# Shaping a minibinder for the flagellar protein FliT

The target is FliT, a flagellar protein from Chromohalobacter. Its binding site is mostly helical, an extended hydrophobic surface interspersed with charged side chains.

Target sequence: MSNASERLDIYENMLERSRAMLESARHQEWDALIQQRARYVADVETLRRAPQGEQLSEQDRQYCARMIEEILEHDRVIREQLDARCEELTQLIGNSRRQQALVRAYNQGQGTLSQRTRPSRGTEGRT

Starting 65-residue binder: MKLFYKIYSEEEFIKRRKEYFKENGIPPEEYEKLYNIYKNGIKLLFGLLMMVDKTRKILKKILKQ

Folding the sequences together gives this model.
Amino acid sequence: MSNASERLDIYENMLERSRAMLESARHQEWDALIQQRARYVADVETLRRAPQGEQLSEQDRQYCARMIEEILEHDRVIREQLDARCEELTQLIGNSRRQQALVRAYNQGQGTLSQRTRPSRGTEGRT
Amino acid sequence: MKLFYKIYSEEEFIKRRKEYFKENGIPPEEYEKLYNIYKNGIKLLFGLLMMVDKTRKILKKILKQ
């Protein structure tokens, strides 16, 4: 059994999962992202524990480096989307009274789904 | 802004959400739906951010070898 072959399989699986995670983040499929991330983290830990003296050819080392670079770029984008969403939810928590007013207006219009255009962002104070 | 979520403890967040729903007449049946939208968003994203940061550090270290 080749240690190099097993290691390349791990990188390729991580890259495929990284592409799926990027797509999940773009579609706000957070539950899917969590499950995908859990499997990905296990693979990263396996690579971390592996002996440092790997026996990869120069071509295989460059191949792995390219996969890592793509994964890191995906994670940069995923991280930015997580930061932006966390900030938005934190602001919505502070503006929850406005959100409640919109929910009440919807509920008071029982049986009628009128077109509603709510403000795109509630940055006003909470009082 | 990454540090904004550290101003509120998880317990404070939950308490504020339940009090808000109760004060505004949200039926108890709706509490879990609205609460889960906010709770899952903040807790979930915070956990994901931490996992992303940890694995990025590992991969960058491997890349430099």

The binder's second helix supplies most of the starting interface. Every swap is made in the binder, on the current lead, meaning the best design so far. All structures and outcomes here are computed, and none has been measured.

## Design 1: R16Q

Does R16Q compromise binding relative to the start?

Prediction: No, it roughly matches it. Neither side chain at this first-helix position keeps contact with FliT. The starting design remains the lead.

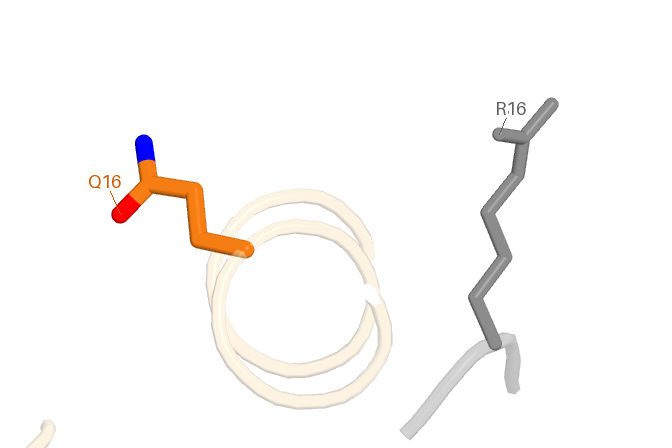
R16Q, with the old side chain gray and the new orange; target residues, blue in close-ups, are too distant to appear here. Only one of the repeated predictions is pictured each time, with dashes for its possible hydrogen bonds; a bond that most other predictions lack is treated as absent in the text.

## Design 2: T55F

Would T55F change how the binder holds FliT?

Prediction: Yes, it binds far more weakly. Binder T55 hydrogen-bonds to target R37 and rests against target Y40, V41 and V44. Phenylalanine may be too bulky here, though no reliable bound structure emerges to confirm that.

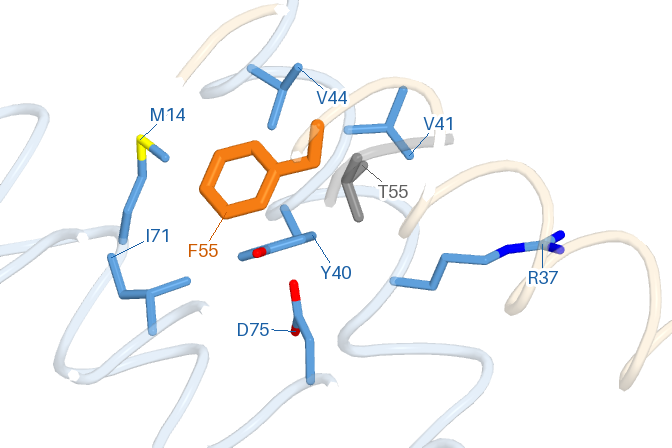
T55F among target R37, Y40, V41 and V44.

## Design 3: G41E

Is G41E a help, a hindrance, or neither?

Prediction: A help, and it becomes the current lead. Glycine only grazes target L89, whereas glutamate forms a salt bridge with target R85. That charge pairing probably contributes, and glutamate may also steady the second helix.

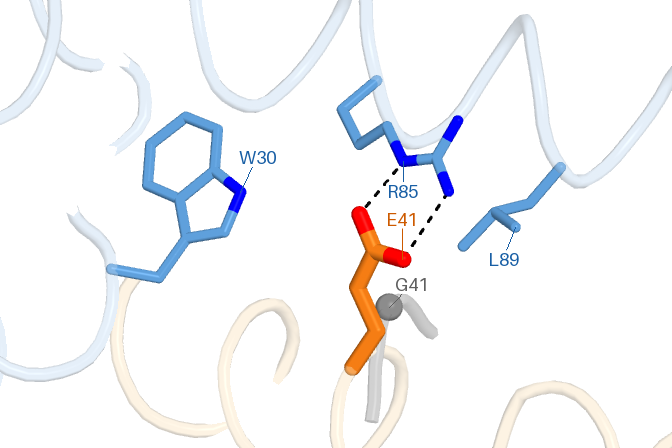
G41E beside target W30, R85 and L89.

## Design 4: E23K and L49I

Verdict on E23K with L49I?

Prediction: Beneficial, and both carry forward. Binder position 23 stays off the interface. At 49, leucine touches target L82, while isoleucine also reaches target R79 as the binder shifts. The branched side chain may fit better, but neither swap is tested alone.

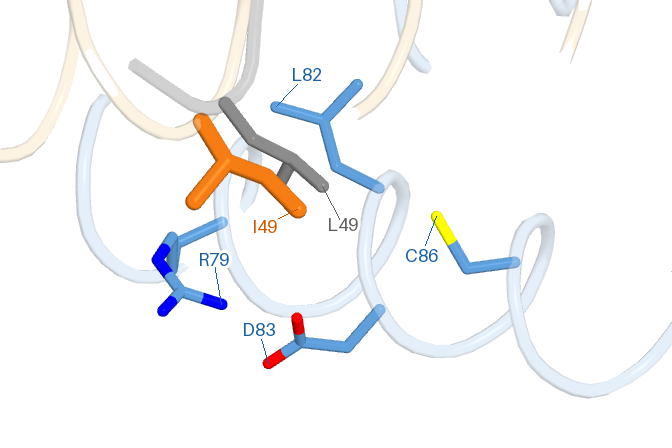
L49I near target R79 and L82.

## Design 5: Y5T, E10T, E41V and I62N

How do these four swaps affect the bound state?

Prediction: It is destabilised. E41V loses the salt bridge to target R85, and I62N trades hydrophobic contact with target L47 and I68 for a hydrogen bond to target Y11. These losses plausibly outweigh binder T10's new hydrogen bond to target E88. Binder position 5 stays disengaged.

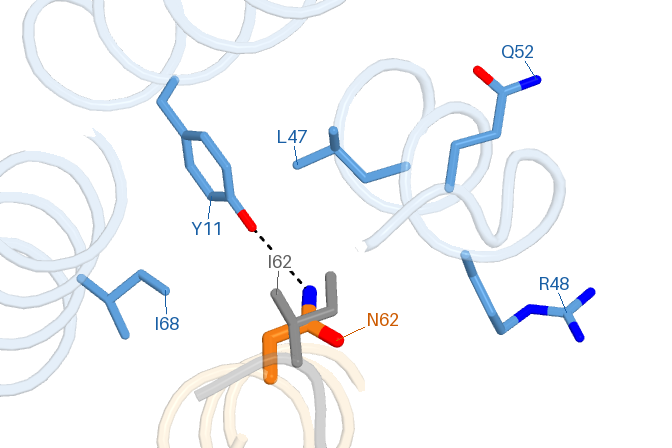
I62N among target Y11, L47 and I68.

## Design 6: R16F, I49L, D53P and T55V

Does this combination compromise binding relative to the current lead?

Prediction: Yes, severely, and no dependable complex emerges. The swaps remove the groups that pair binder D53 with target R79 and binder T55 with target R37. Proline may also distort the helix, but the blame cannot be divided here.

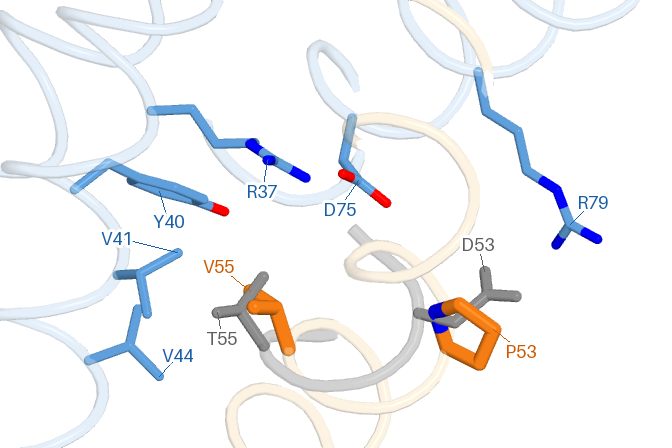
T55V and D53P with target R37, Y40 and R79.

## Design 7: L44F and M51W

Would L44F with M51W make binding any different?

Prediction: Yes, weaker. Binder F44 keeps leucine's contact with target I34 and adds target W30, while binder E41 loses its hydrogen bond to that tryptophan. Binder W51 only brushes target R37, where methionine sits snugly. The larger side chains appear poorly accommodated in this arrangement.

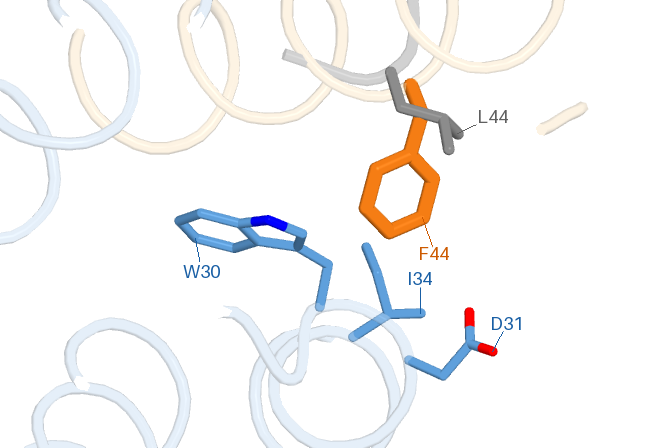
L44F beside target W30 and I34.

## Design 8: E19G, L44F, F46E and M51W

Do these four swaps help, hinder, or do neither?

Prediction: They help, and all enter the current lead. The binder shifts, and its W51 reaches beyond target R37 to target M21, L33, Y40 and V41. Binder F44 again meets target W30 and I34, and binder Y5 gains target D83, E87 and T90.

Only E19G and F46E separate this from design 7, yet binder G19 makes no lasting contact and binder E46 merely skims target C86. Their effect may be indirect, through how the binder sits.

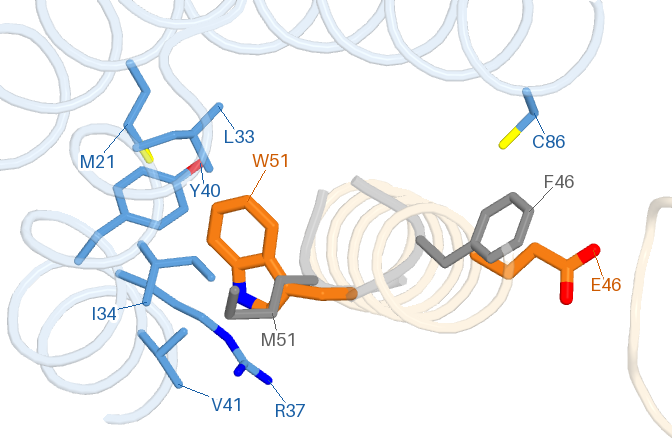
M51W and F46E with target M21, L33, R37, Y40, V41 and C86.

## Design 9: W51V

Verdict on W51V?

Prediction: Neutral, so tryptophan stays. Valine gives up the ring's broad contacts and scarcely reaches target R37 and V41. Binder L48 and V52 pick up target L33 and R37 respectively, perhaps compensating. A residue with many contacts can still be replaceable.

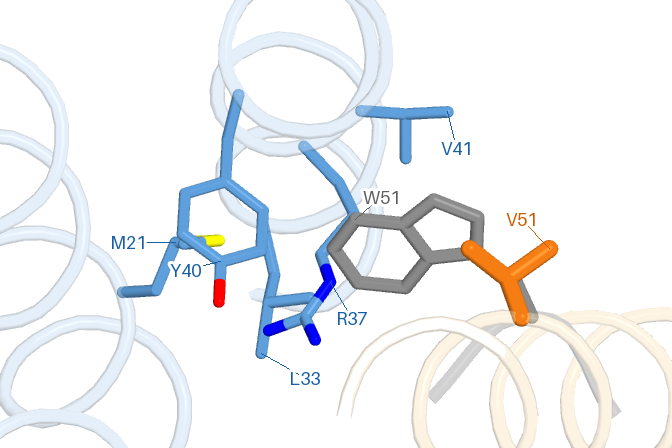
W51V facing target M21, L33, R37, Y40 and V41.

## Design 10: Y20R, I49K, V52N and I62Y

What does this set do to the bound state?

Prediction: It is greatly destabilised. Y20R loses hydrogen bonds to the target backbone at Q99 and Q100. I49K pairs with target D83 but brings positive charge close to target R79. Binder N52 and Y62 gain hydrogen bonds to the target backbone, which may not repay the cost of putting polar groups in hydrophobic positions.

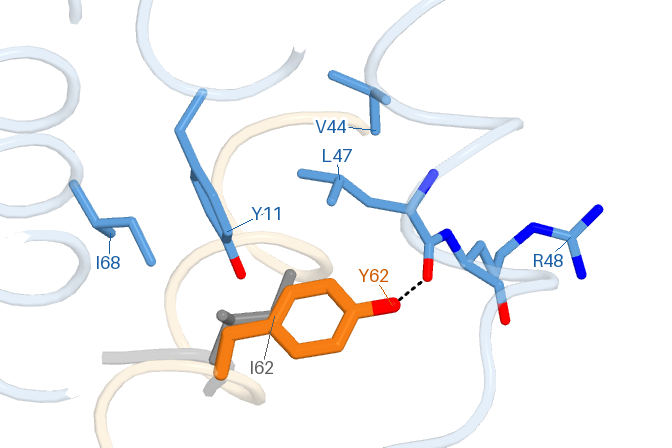
I62Y near target L47, R48 and I68.

## Design 11: R17A

Does R17A compromise binding?

Prediction: Yes, it does. Arginine on the binder's first helix lies against target L92, while alanine loses that contact and hardly reaches target Q99. Arginine's long hydrocarbon stem may be what matters.

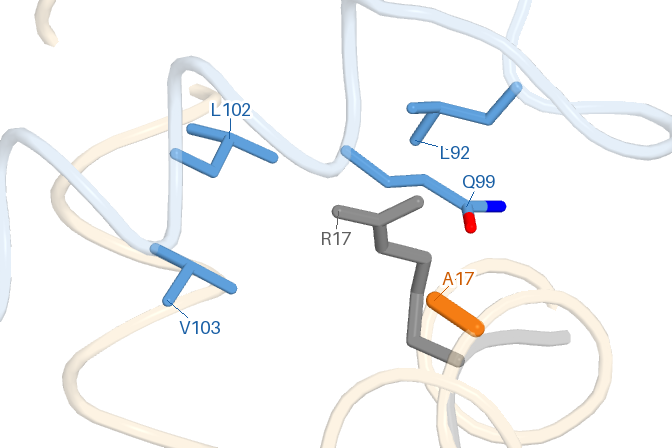
R17A near target L92 and Q99.

## Design 12: E41G and F44L

Would the binder hold FliT differently with E41G and F44L?

Prediction: Yes, more weakly. Restoring these starting residues removes the salt bridge to target R85 and the aromatic contact with target W30. The first loss agrees with design 3, while the share due to F44L is unresolved.

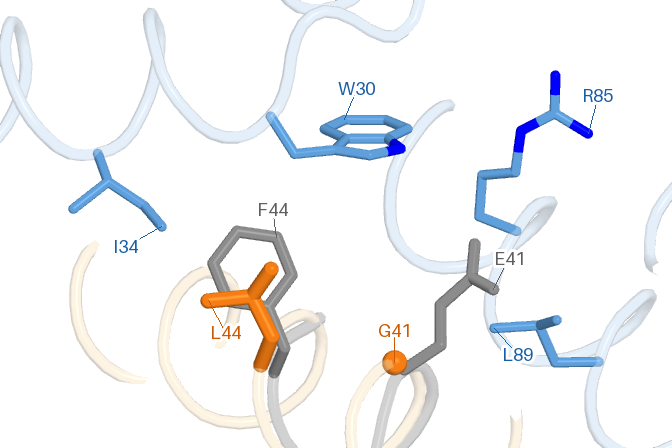
F44L and E41G with target W30, I34, R85 and L89.

## Design 13: D53P

Is D53P a help, a hindrance, or neither?

Prediction: A major hindrance. The salt bridge to target R79 disappears, and binder V52 and R56 both lose target D75. Proline cannot donate a backbone hydrogen bond, so helix distortion probably compounds the lost charge. This swap alone could account for design 6.

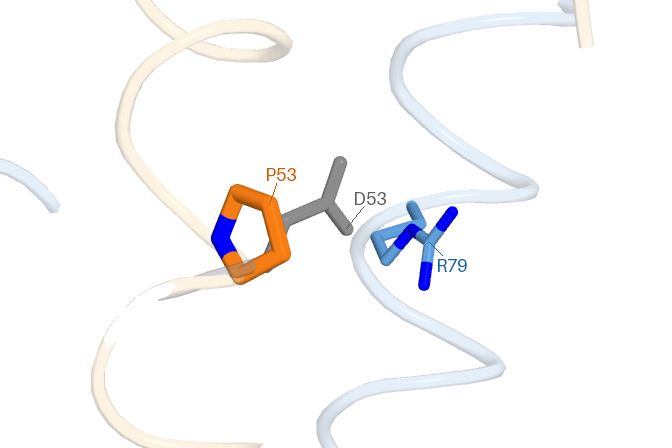
D53P opposite target R79.

## Design 14: L59Y and Q65Y

Verdict on L59Y with Q65Y?

Prediction: Detrimental. Binder Y59 keeps leucine's contacts with target V44, I71 and L72 and adds a hydrogen bond to target D75, while binder position 65 stays free. However, the binder shifts, and its F13 and R17 leave target L92. A local gain may cost contacts far away.

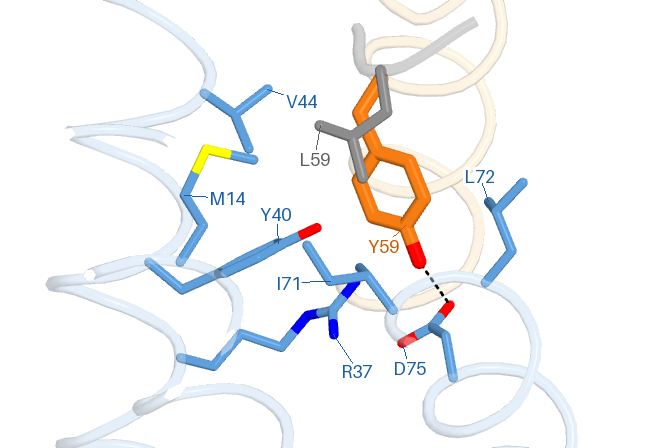
L59Y among target V44, I71, L72 and D75.

## Design 15: Y5N, R17Y, Y38L and R56T

How would you describe the bound state after these swaps?

Prediction: Destabilised. Y5N abandons the patch around target D83, and binder positions 17 and 38 exchange target L92 for other partners. R56T hydrogen-bonds to target D75 but loses target L72. The lost packing may outweigh the new contacts.

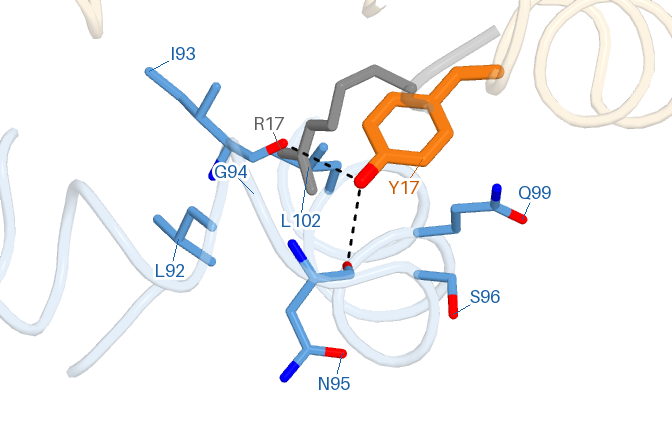
R17Y near target L92, I93, N95, Q99 and L102.

## Design 16: R17N and E41Y

Do R17N and E41Y compromise binding?

Prediction: Yes, they do. Binder N17 trades contact with target L92 for a hydrogen bond to target Q99. Binder Y41 still touches target L89 but has no charge to pair with target R85. Either loss could contribute.

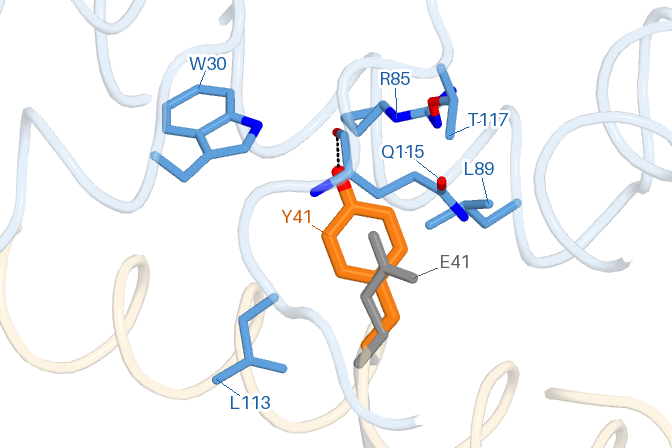
E41Y beside target W30, R85 and L89.

## Design 17: R17F, E30D, I42K and I49F

Would these four swaps alter binding?

Prediction: Yes, it becomes far weaker. R17F leaves target L92, I42K nearly lets go of target L89, and I49F loses target L82. E30D preserves the hydrogen bond to target Y106, so poorer packing against the leucines seems the likelier cause.

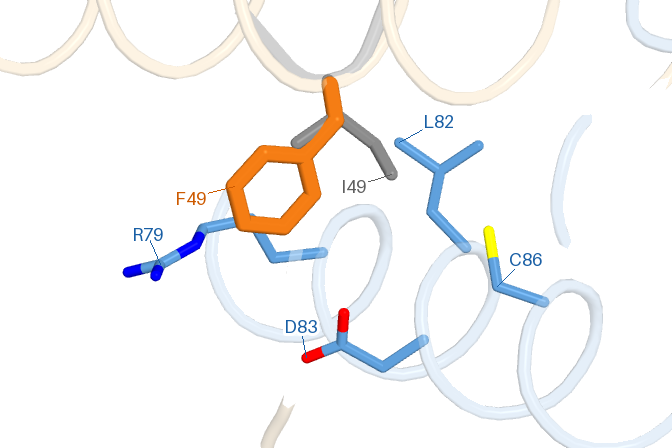
I49F near target R79 and L82.

## Design 18: E46G

Does E46G help, hinder, or do neither?

Prediction: It hinders. Losing glutamate's glancing contact with target C86 hardly explains this. Glycine may loosen the second helix, consistent with binder Y38 losing target L92 and binder L45 losing target L82.

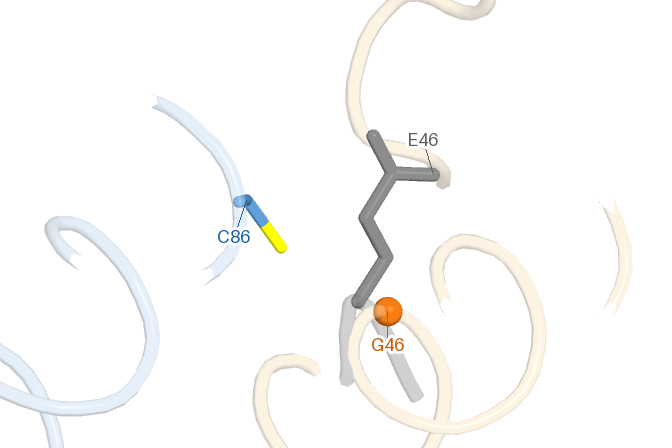
E46G near target C86.

## What FliT wants from a binder

Design 8 is the overall best, predicted to bind far better than the start. It carries E19G, E23K, G41E, L44F, F46E, L49I and M51W.

Final sequence: MKLFYKIYSEEEFIKRRKGYFKKNGIPPEEYEKLYNIYKNEIKFLEGLIMWVDKTRKILKKILKQ

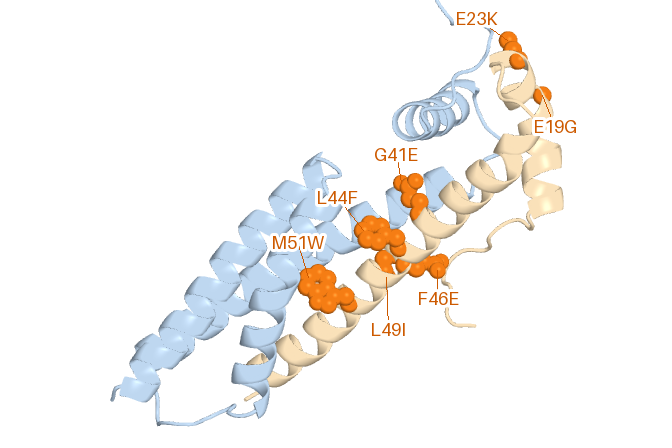
The final complex, with the target pale blue, the binder pale orange and side chains that differ from the start as orange spheres.

The predictions favor an unbroken second helix with a hydrophobic face. Binder F44, L45, L48 and I49 cover the region around target W30, I34 and L82, and binder I42 meets target L89. Binder L59, I62 and L63 extend that face to target L47, I68 and L72. Position 51 accepts either tryptophan or valine.

They also favor acidic residues at binder 41 and 53, opposite target R85 and R79, with the clearest evidence for E41. Beyond that helix, the long binder R17 rests on target L92, while binder Y5 and Y20 combine aromatic packing with hydrogen bonds.

In the binder, the predictions disfavor proline at 53, glycine at 41 or 46, alanine at 17 and a bulky ring at 55. Polar or charged replacements at 42, 49, 52 and 62 also look unpromising, though they appear only alongside other swaps.